Reshaping a nanobody against a putative methylmalonyl-CoA epimerase

Our target is a putative methylmalonyl-CoA epimerase, or possibly one domain of it: MNQIDHIAIAVFSIQKTARTFSNLFNWEFSDIEVLPNQGVKVSFASLGDLHIELIEPMSDHSTLHTFLIKRGEGLHHIALKSGDIQADLSQLGELGMQLIQKGAQNGANGKRIAFISPKETSGVLIELCEPLKGEKQEDA

Our starting binder is this nanobody: EVQLQASGGGLVQAGGSLRLSCAASRSISDFDALGWYRQAPGKQRELVASIFDDDRTIYPDSVKGRFAISRDNAENTVYLQMNSLKPEDTAVYYCNTQKDGVFEFWGQGTQVTVSS

Structure prediction before any mutation:
């Protein structure tokens, strides 16, 4: 858990924000992926090994929409690479972290993910992100 | 983890009223939003009412003016008052809580049946 997989930015419109970042920084964003179980749409831009993720709510009653109404557009979470998400969740539990979710769930690009409550991480929402089976692990 | 227990459903005549309750296993003041959803056979689950931690509320047009969401922080309970019920309101009703922009918890449903 010592490498960043992506930094996520909550937005009202992926299309508008992706155009802005492409115009300013020449970033190229992926096709939009819909994650119905999380109530969001996502798009990624690669900056070397690090990705910028744009996340957009699918509806006005998704949890992400609640975040946007209360906090506005901006940084949403930091995702850390996890080589074994179940082991990492178990280790965090042993260190006294209160885990709100039972375990990992499916995220973008078929990756397994889990969120950690920001209560014990200074208000920073942390995601653990396990790469797809067979992905490169030379950085681990 | 949050456990949610919805109750108060039943059979009611058109034009009647019901009050649904959803008891939470921990303080409801900890959540950013509390909500009621419903799902009729063969249809997608839809929002019925939401209340934020600042007491703002959201209702779809189909229920606005007829349904009212409220909460009692001392009882850890969220309510849905349903008035002027129509057969189209027949569905399983679910309560839901949301926290930290990513966490969402669902209760078991309670059946509401509105006869004509």
């Amino acid at each position: 858990m010592n490498q960043i997989d992506h930094i996520a930015i909550a937005v009202f419109s992926i299309q508008k924000t992706a155009r802005t970042f492409s115009n300013l920084f020449n970033w190229e964003f992926s096709d939009i992926e819909v994650l119905p179980n999380q109530g969001v749409k996502v798009s990624f831009a690669s900056l070397g090994d690090l990705h910028i993720e744009l996340i957009e709510p699918m509806s006005d009653h998704s949890t992400l929409h609640t975040f946007l109404i209360k906090r506005g557009e901006g940084l949403h979470h930091i995702a850390l690479k996890s080589g074994d998400i179940q082991a990492d969740l178990s280790q965090l539990g042993e260190l006294g972290m209160q885990l709100i979710q039972k375990g990992a769930q499916n995220g973008a690009n078929g990756k397994r993910i889990a969120f950690i409550s920001p209560k014990e991480t200074s208000g920073v929402l942390i995601e653990l992100c396990e790469p797809l089976k067979g992905e490169k692990q030379e950085d681990a | 983890e949050v456990q949610l227990q919805a109750s108060g459903g039943g059979l009611v005549q058109a034009g009647g009223s019901l009050r649904l309750s959803c008891a939470a296993s921990r303080s409801i003041s900890d959540f950013d939003a509390l909500g009621w959803y419903r799902q009729a056979p063969g249809k997608q689950r839809e929002l019925v009412a939401s209340i934020f931690d600042d007491d703002r509320t959201i209702y779809p047009d189909s229920v606005k003016g007829r349904f009212a969401i409220s909460r009692d922080n001392a009882e850890n309970t969220v309510y849905l008052q349903m008035n002027s019920l129509k057969p189209e309101d027949t569905a399983v009703y679910y309560c839901n809580t949301q926290k930290d922009g990513v966490f969402e918890f669902w209760g078991q449903g309670t059946q509401v049946t509105v006869s004509s």

The site takes in a helical stretch of the target from T63 to K70, strand residues H76 and F115, and neighbours including I100, Q101, P118, K119 and L125. Residues are numbered straight along each chain, with no antibody scheme. None of these binders has been made or tested, so every structure and outcome is a prediction. Each trial changes the best design so far, which I call the current lead.

Trial 1 is D100→T/G101→A, in the binder's CDR3, and predicted binding is impaired relative to the start. The pair removes a charge and restricts a flexible backbone position. Neither design settles into a reliable pose, so contacts cannot explain the loss.

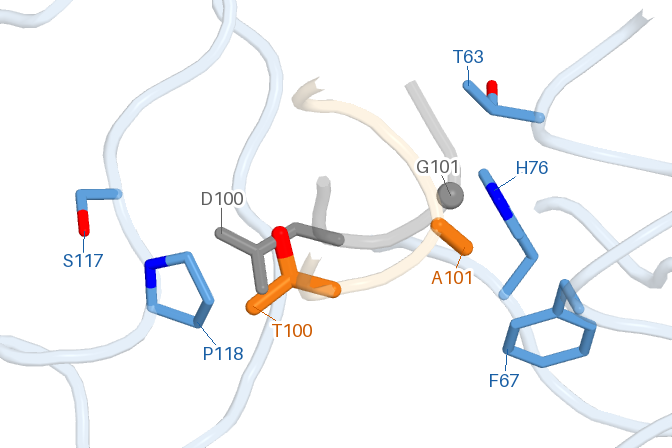
D100→T/G101→A near target T63, F67 and H76, with old side chains gray, new ones orange and target residues blue. Throughout, dashed lines are the polar contacts of just the one model drawn; the description keeps to bonds found in a majority of the models.

The outcome of trial 2, D53→G/F105→Y, is a predicted loss of binding. CDR2 gives up an acidic side chain and CDR3 gains a hydroxyl. With the pose still uncertain, we cannot say which matters.

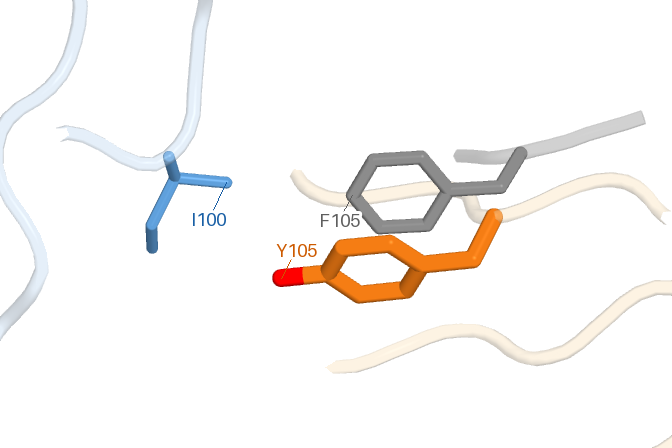
F105→Y beside target I100.

Against the start, trial 3, D54→K/Q98→H, likely wins on predicted binding. Now we have a pose to read. In CDR3, H98 rests against target T63 and hydrogen bonds to T66, a natural job for a flat, polar ring. K54, in CDR2, finds no lasting partner. That points toward the histidine, though neither change is tried alone. Both enter the current lead.

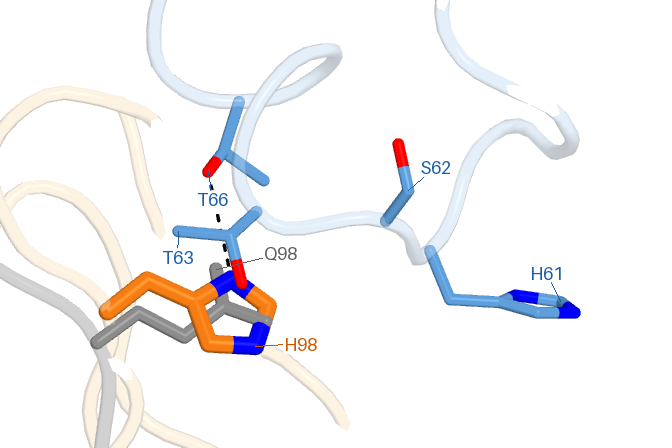
Q98→H among target H61, S62, T63 and T66.

The K99→W/V102→M variant of trial 4, modelled with the target, is seemingly a far weaker binder. In the current lead, K99 sits close to target R71, positive beside positive, while V102 nestles against target F115 and L125. The variant removes that repulsion but has no dependable pose. Perhaps one or both larger side chains do not fit in this part of CDR3.

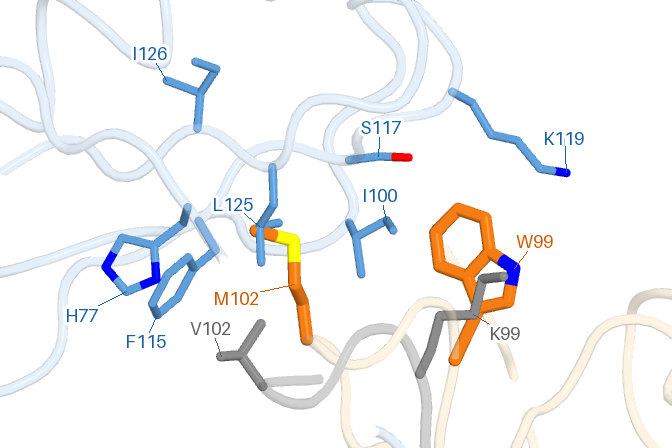
K99→W/V102→M laid onto the earlier design's pose, near target I100, F115, K119 and L125.

Carrying H98→L/D100→W, the binder in trial 5 is greatly impaired in predicted binding, and its placement becomes uncertain. Leucine cannot make the hydrogen bond that H98 offers target T66. Tryptophan adds a large ring where D100 touches target P118 and bonds through its backbone to H76. Either could be responsible.

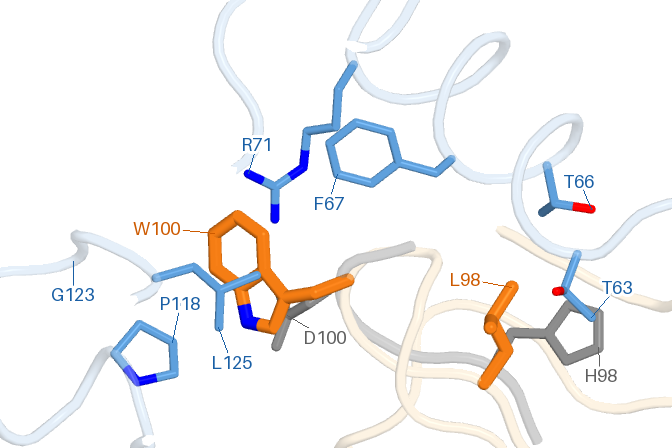
H98→L/D100→W near target T63, T66, F67 and P118.

The outcome of trial 6, D100→Y alone, is a computed loss of binding. The aspartate's contacts with target H76 and P118 give way to a complex that cannot be placed reliably. In this version of the binder, an aromatic ring is a poor trade for the small acid.

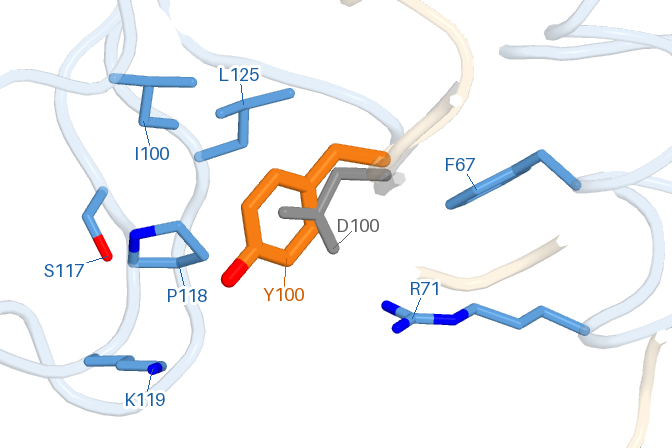
D100→Y near target F67, R71, I100 and P118.

Against the current lead, trial 7, D53→A/K99→L, likely wins on modelled binding. In CDR2, D53 only grazes target I69, whereas A53 lies against K70. The binder's new L99 has no regular partner, but it removes the positive charge beside target R71, which plausibly helps.

The neighbours shift too. Binder S29 gains a backbone hydrogen bond to target K70, and binder G101 bonds backbone to backbone with target L64. Binder D32 gives up its contact and salt bridge with target K70 and meets F67, while framework L47 leaves target H61. We keep both changes, and they share the credit.

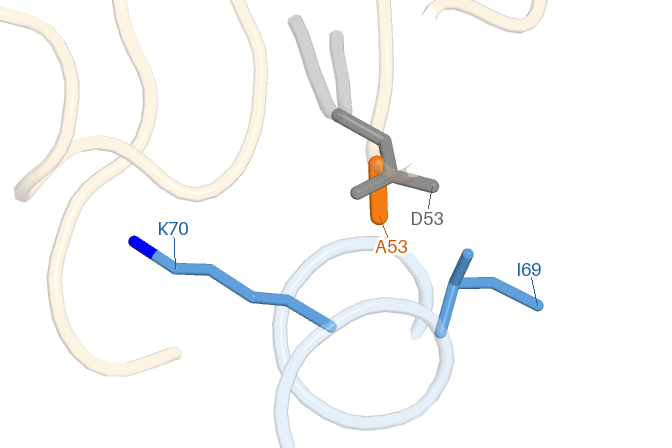
D53→A beside target I69 and K70.

The D100→N variant of trial 8 is, in the model, seemingly a weaker binder. Asparagine preserves the backbone bond to target H76 and the contact with P118, and binder D32 even regains contact with target K70. The contacts do not explain this loss.

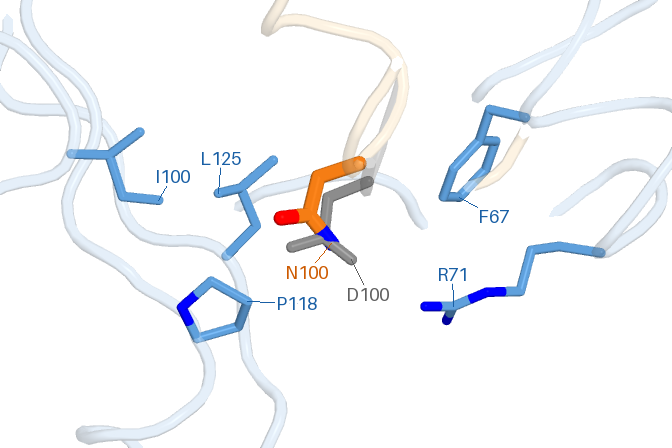
D100→N near target F67, R71, P118 and L125.

Carrying V102→L, the binder in trial 9 is greatly impaired in predicted binding. Valine fits against target F115 and L125, but with leucine, just one carbon larger, no trustworthy pose remains. This change stands alone, and it echoes the methionine in trial 4. I infer that this hydrophobic spot wants a short, branched side chain.

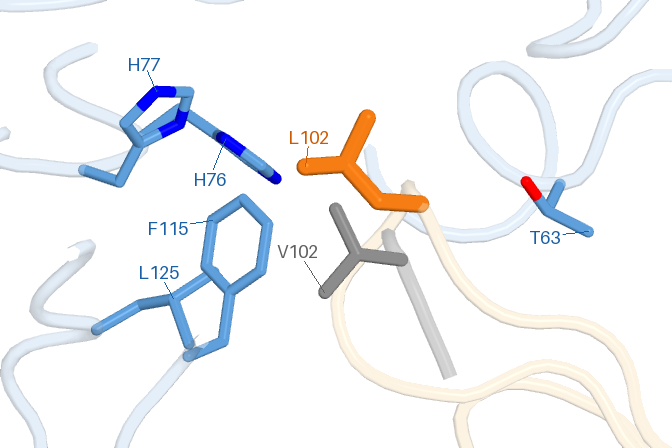
V102→L near target H76, H77, F115 and L125.

The outcome of trial 10, R26→V/A53→M, is a large predicted loss of binding, with the pose again in doubt. R26, in CDR1, only brushes target K119, while A53 sits against target K70. Methionine may crowd the helix, although losing the arginine could also matter.

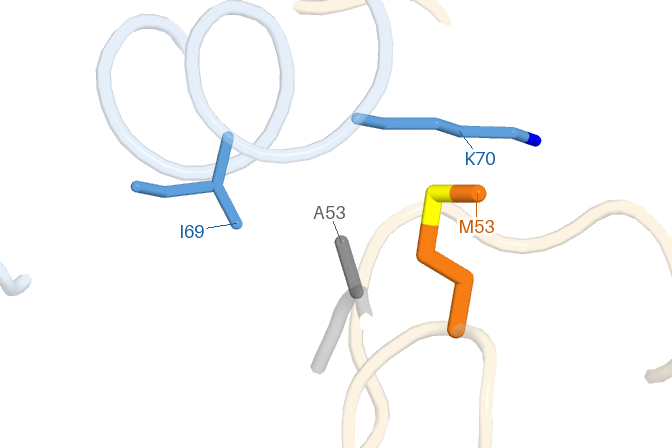
A53→M beside target I69 and K70.

Against the current lead, trial 11, D30→E/D32→N, likely loses on computed binding. Both positions are in CDR1. D30 bonds through its backbone to target K70, but E30 only skims that residue. N32 keeps the aspartate's contacts with target T66 and F67, and binder L47 returns to target H61. The missing bond, or less negative charge near the lysine, could account for the loss.

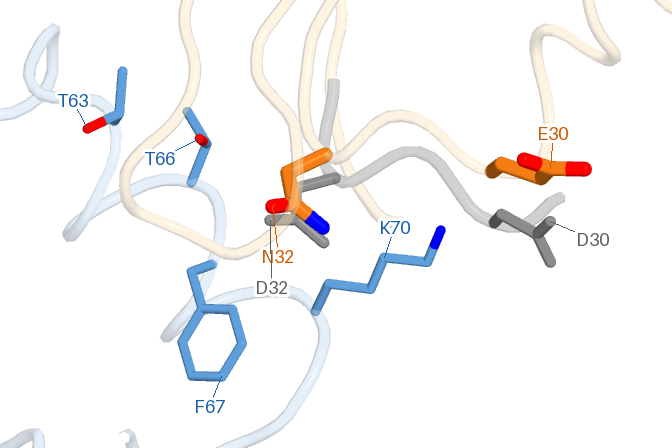
D30→E/D32→N near target T63, T66, F67 and K70.

The F52→L variant of trial 12, modelled with the target, is seemingly a stronger binder. Both side chains lean on target T66 from CDR2, so the ring is dispensable there. Meanwhile, binder D32 recovers its salt bridge with target K70. The smaller leucine may let the loops sit more comfortably along the helix. This gain belongs to a single change, and it joins the current lead.

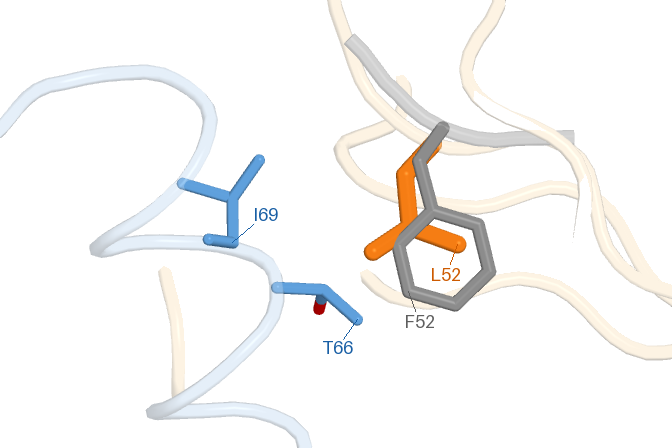
F52→L beside target T66 and I69.

Carrying S29→T/D32→N, the binder in trial 13 is impaired in predicted binding. T29 retains the backbone bond to target K70, and N32 still meets T66 and F67, but a neutral amide cannot form the salt bridge. Binder D30 also loses its backbone bond to K70, while binder R56 picks up target I69. A looser hold on the lysine is a reasonable explanation, though the two changes are not separated.

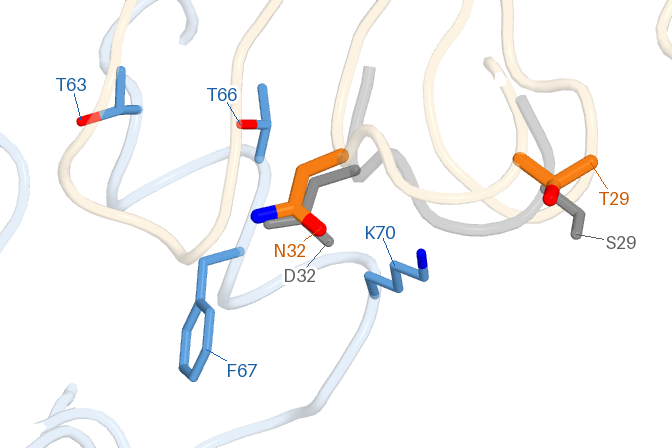
S29→T/D32→N near target T63, T66, F67 and K70.

The outcome of trial 14, S29→E/D100→Y, is a predicted gain in binding. E29 keeps the backbone bond to target K70 and adds negative charge nearby. Y100 keeps the contacts with target H76 and P118 and also reaches the target's hydrophobic I100, while binder V102 slips away from target L125. Both changes go forward.

Remember that this same tyrosine loses in trial 6. The binder now differs at positions 29, 52, 53 and 99. Either those surroundings make the ring useful, or the glutamate outweighs its cost.

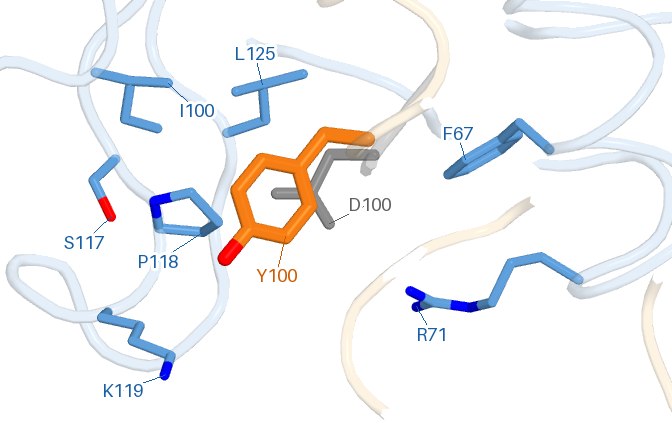
D100→Y amid target F67, R71, I100, P118 and L125.

Against the current lead, trial 15, D32→N/F105→Y, likely loses heavily on predicted binding. N32 stays against target T66 and F67 but forfeits the salt bridge to K70. In CDR3, F105 lies against target I100, whereas Y105 hydrogen bonds to that residue's backbone instead. Giving up both a charge pair and a hydrophobic contact may cost more than the new bond returns.

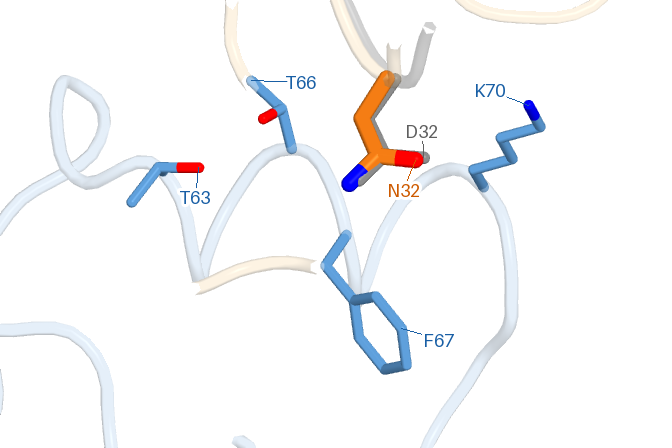
D32→N near target T63, T66, F67 and K70.

The A33→M/D55→G variant of trial 16 is seemingly no different in modelled binding. In CDR1, methionine touches target T66 as alanine does, and CDR2 position 55 has no settled partner either way. Binder K54 gains contact with target K70, but E29 loses its bond to that lysine, and binder L52 and A53 let go of target T66 and I69. The contacts rearrange without net benefit, and the current lead stays.

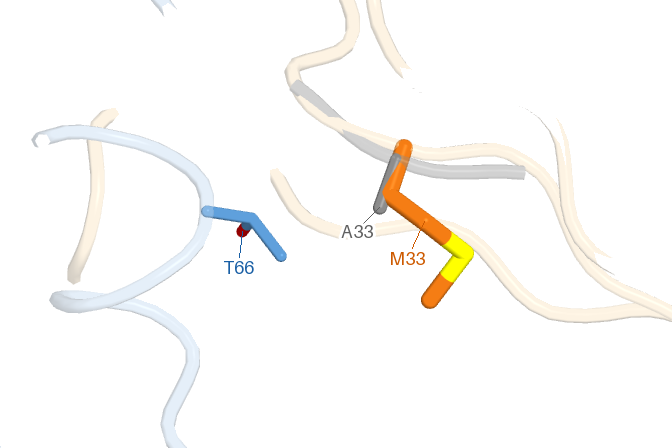
A33→M beside target T66.

Carrying Y100→V/F103→W, the binder in trial 17 is impaired in predicted binding. V100 keeps the backbone bond to target H76 but trades I100 and P118 for L125. F103 lies across target I100, Q101 and F115; W103 hydrogen bonds to Q101 and extends the hydrophobic contact to I116, S117 and L125. Binder D32 and V102 also gain contact with target K70 and L125, respectively. Yet binder G101 loses its backbone bond to target L64, so the wider contact may come at the expense of how the loop is seated.

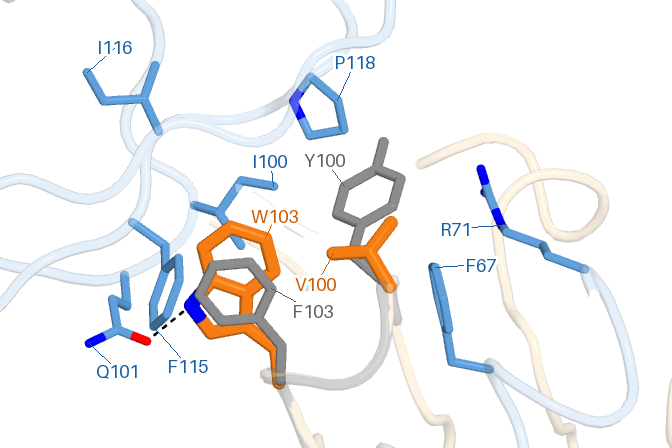
Y100→V/F103→W near target I100, Q101, F115, I116 and P118.

The best design overall is the one from trial 14, which has a confidently modelled interface and is predicted to bind far better than the start. It carries S29→E/F52→L/D53→A/D54→K/Q98→H/K99→L/D100→Y: EVQLQASGGGLVQAGGSLRLSCAASRSIEDFDALGWYRQAPGKQRELVASILAKDRTIYPDSVKGRFAISRDNAENTVYLQMNSLKPEDTAVYYCNTHLYGVFEFWGQGTQVTVSS

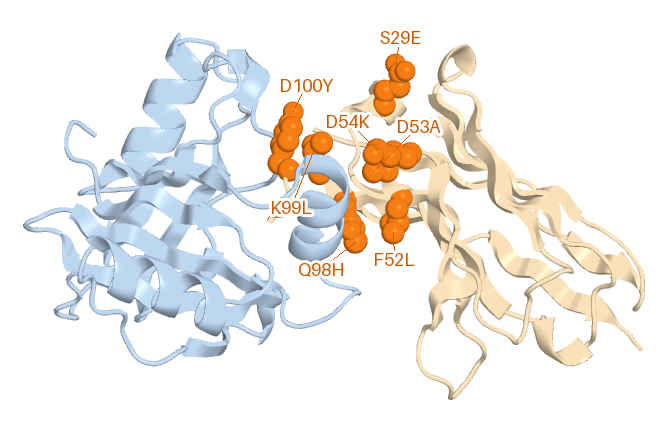
The whole final complex, with the target pale blue, the binder pale orange and side chains that differ from the start as orange spheres.

So what does this target want? Along its helix, the predictions favor modest side chains and acidic partners. Binder L52 and A33 meet target T66, A53 meets I69 and K70, and H98 offers a polar ring to T63 and T66. Target K70 takes a salt bridge from binder D32 and a backbone bond from E29, while target K119 pairs with binder D30.

In CDR3, the predictions favor a precise fit. Binder G101 bonds through its backbone to target T63 and L64, and the compact V102 sits against target F115. The rings of binder Y100, F103 and F105 gather around target I100, although the tyrosine appears in a gain only on the later background, alongside E29.

The clearest thing to avoid is a longer side chain at binder position 102. The predictions also lean against a positive charge at 99, methionine at 53, asparagine at 32 and tyrosine at 105, though each of those lessons comes from paired changes. And extra contacts alone are no assurance of better predicted binding.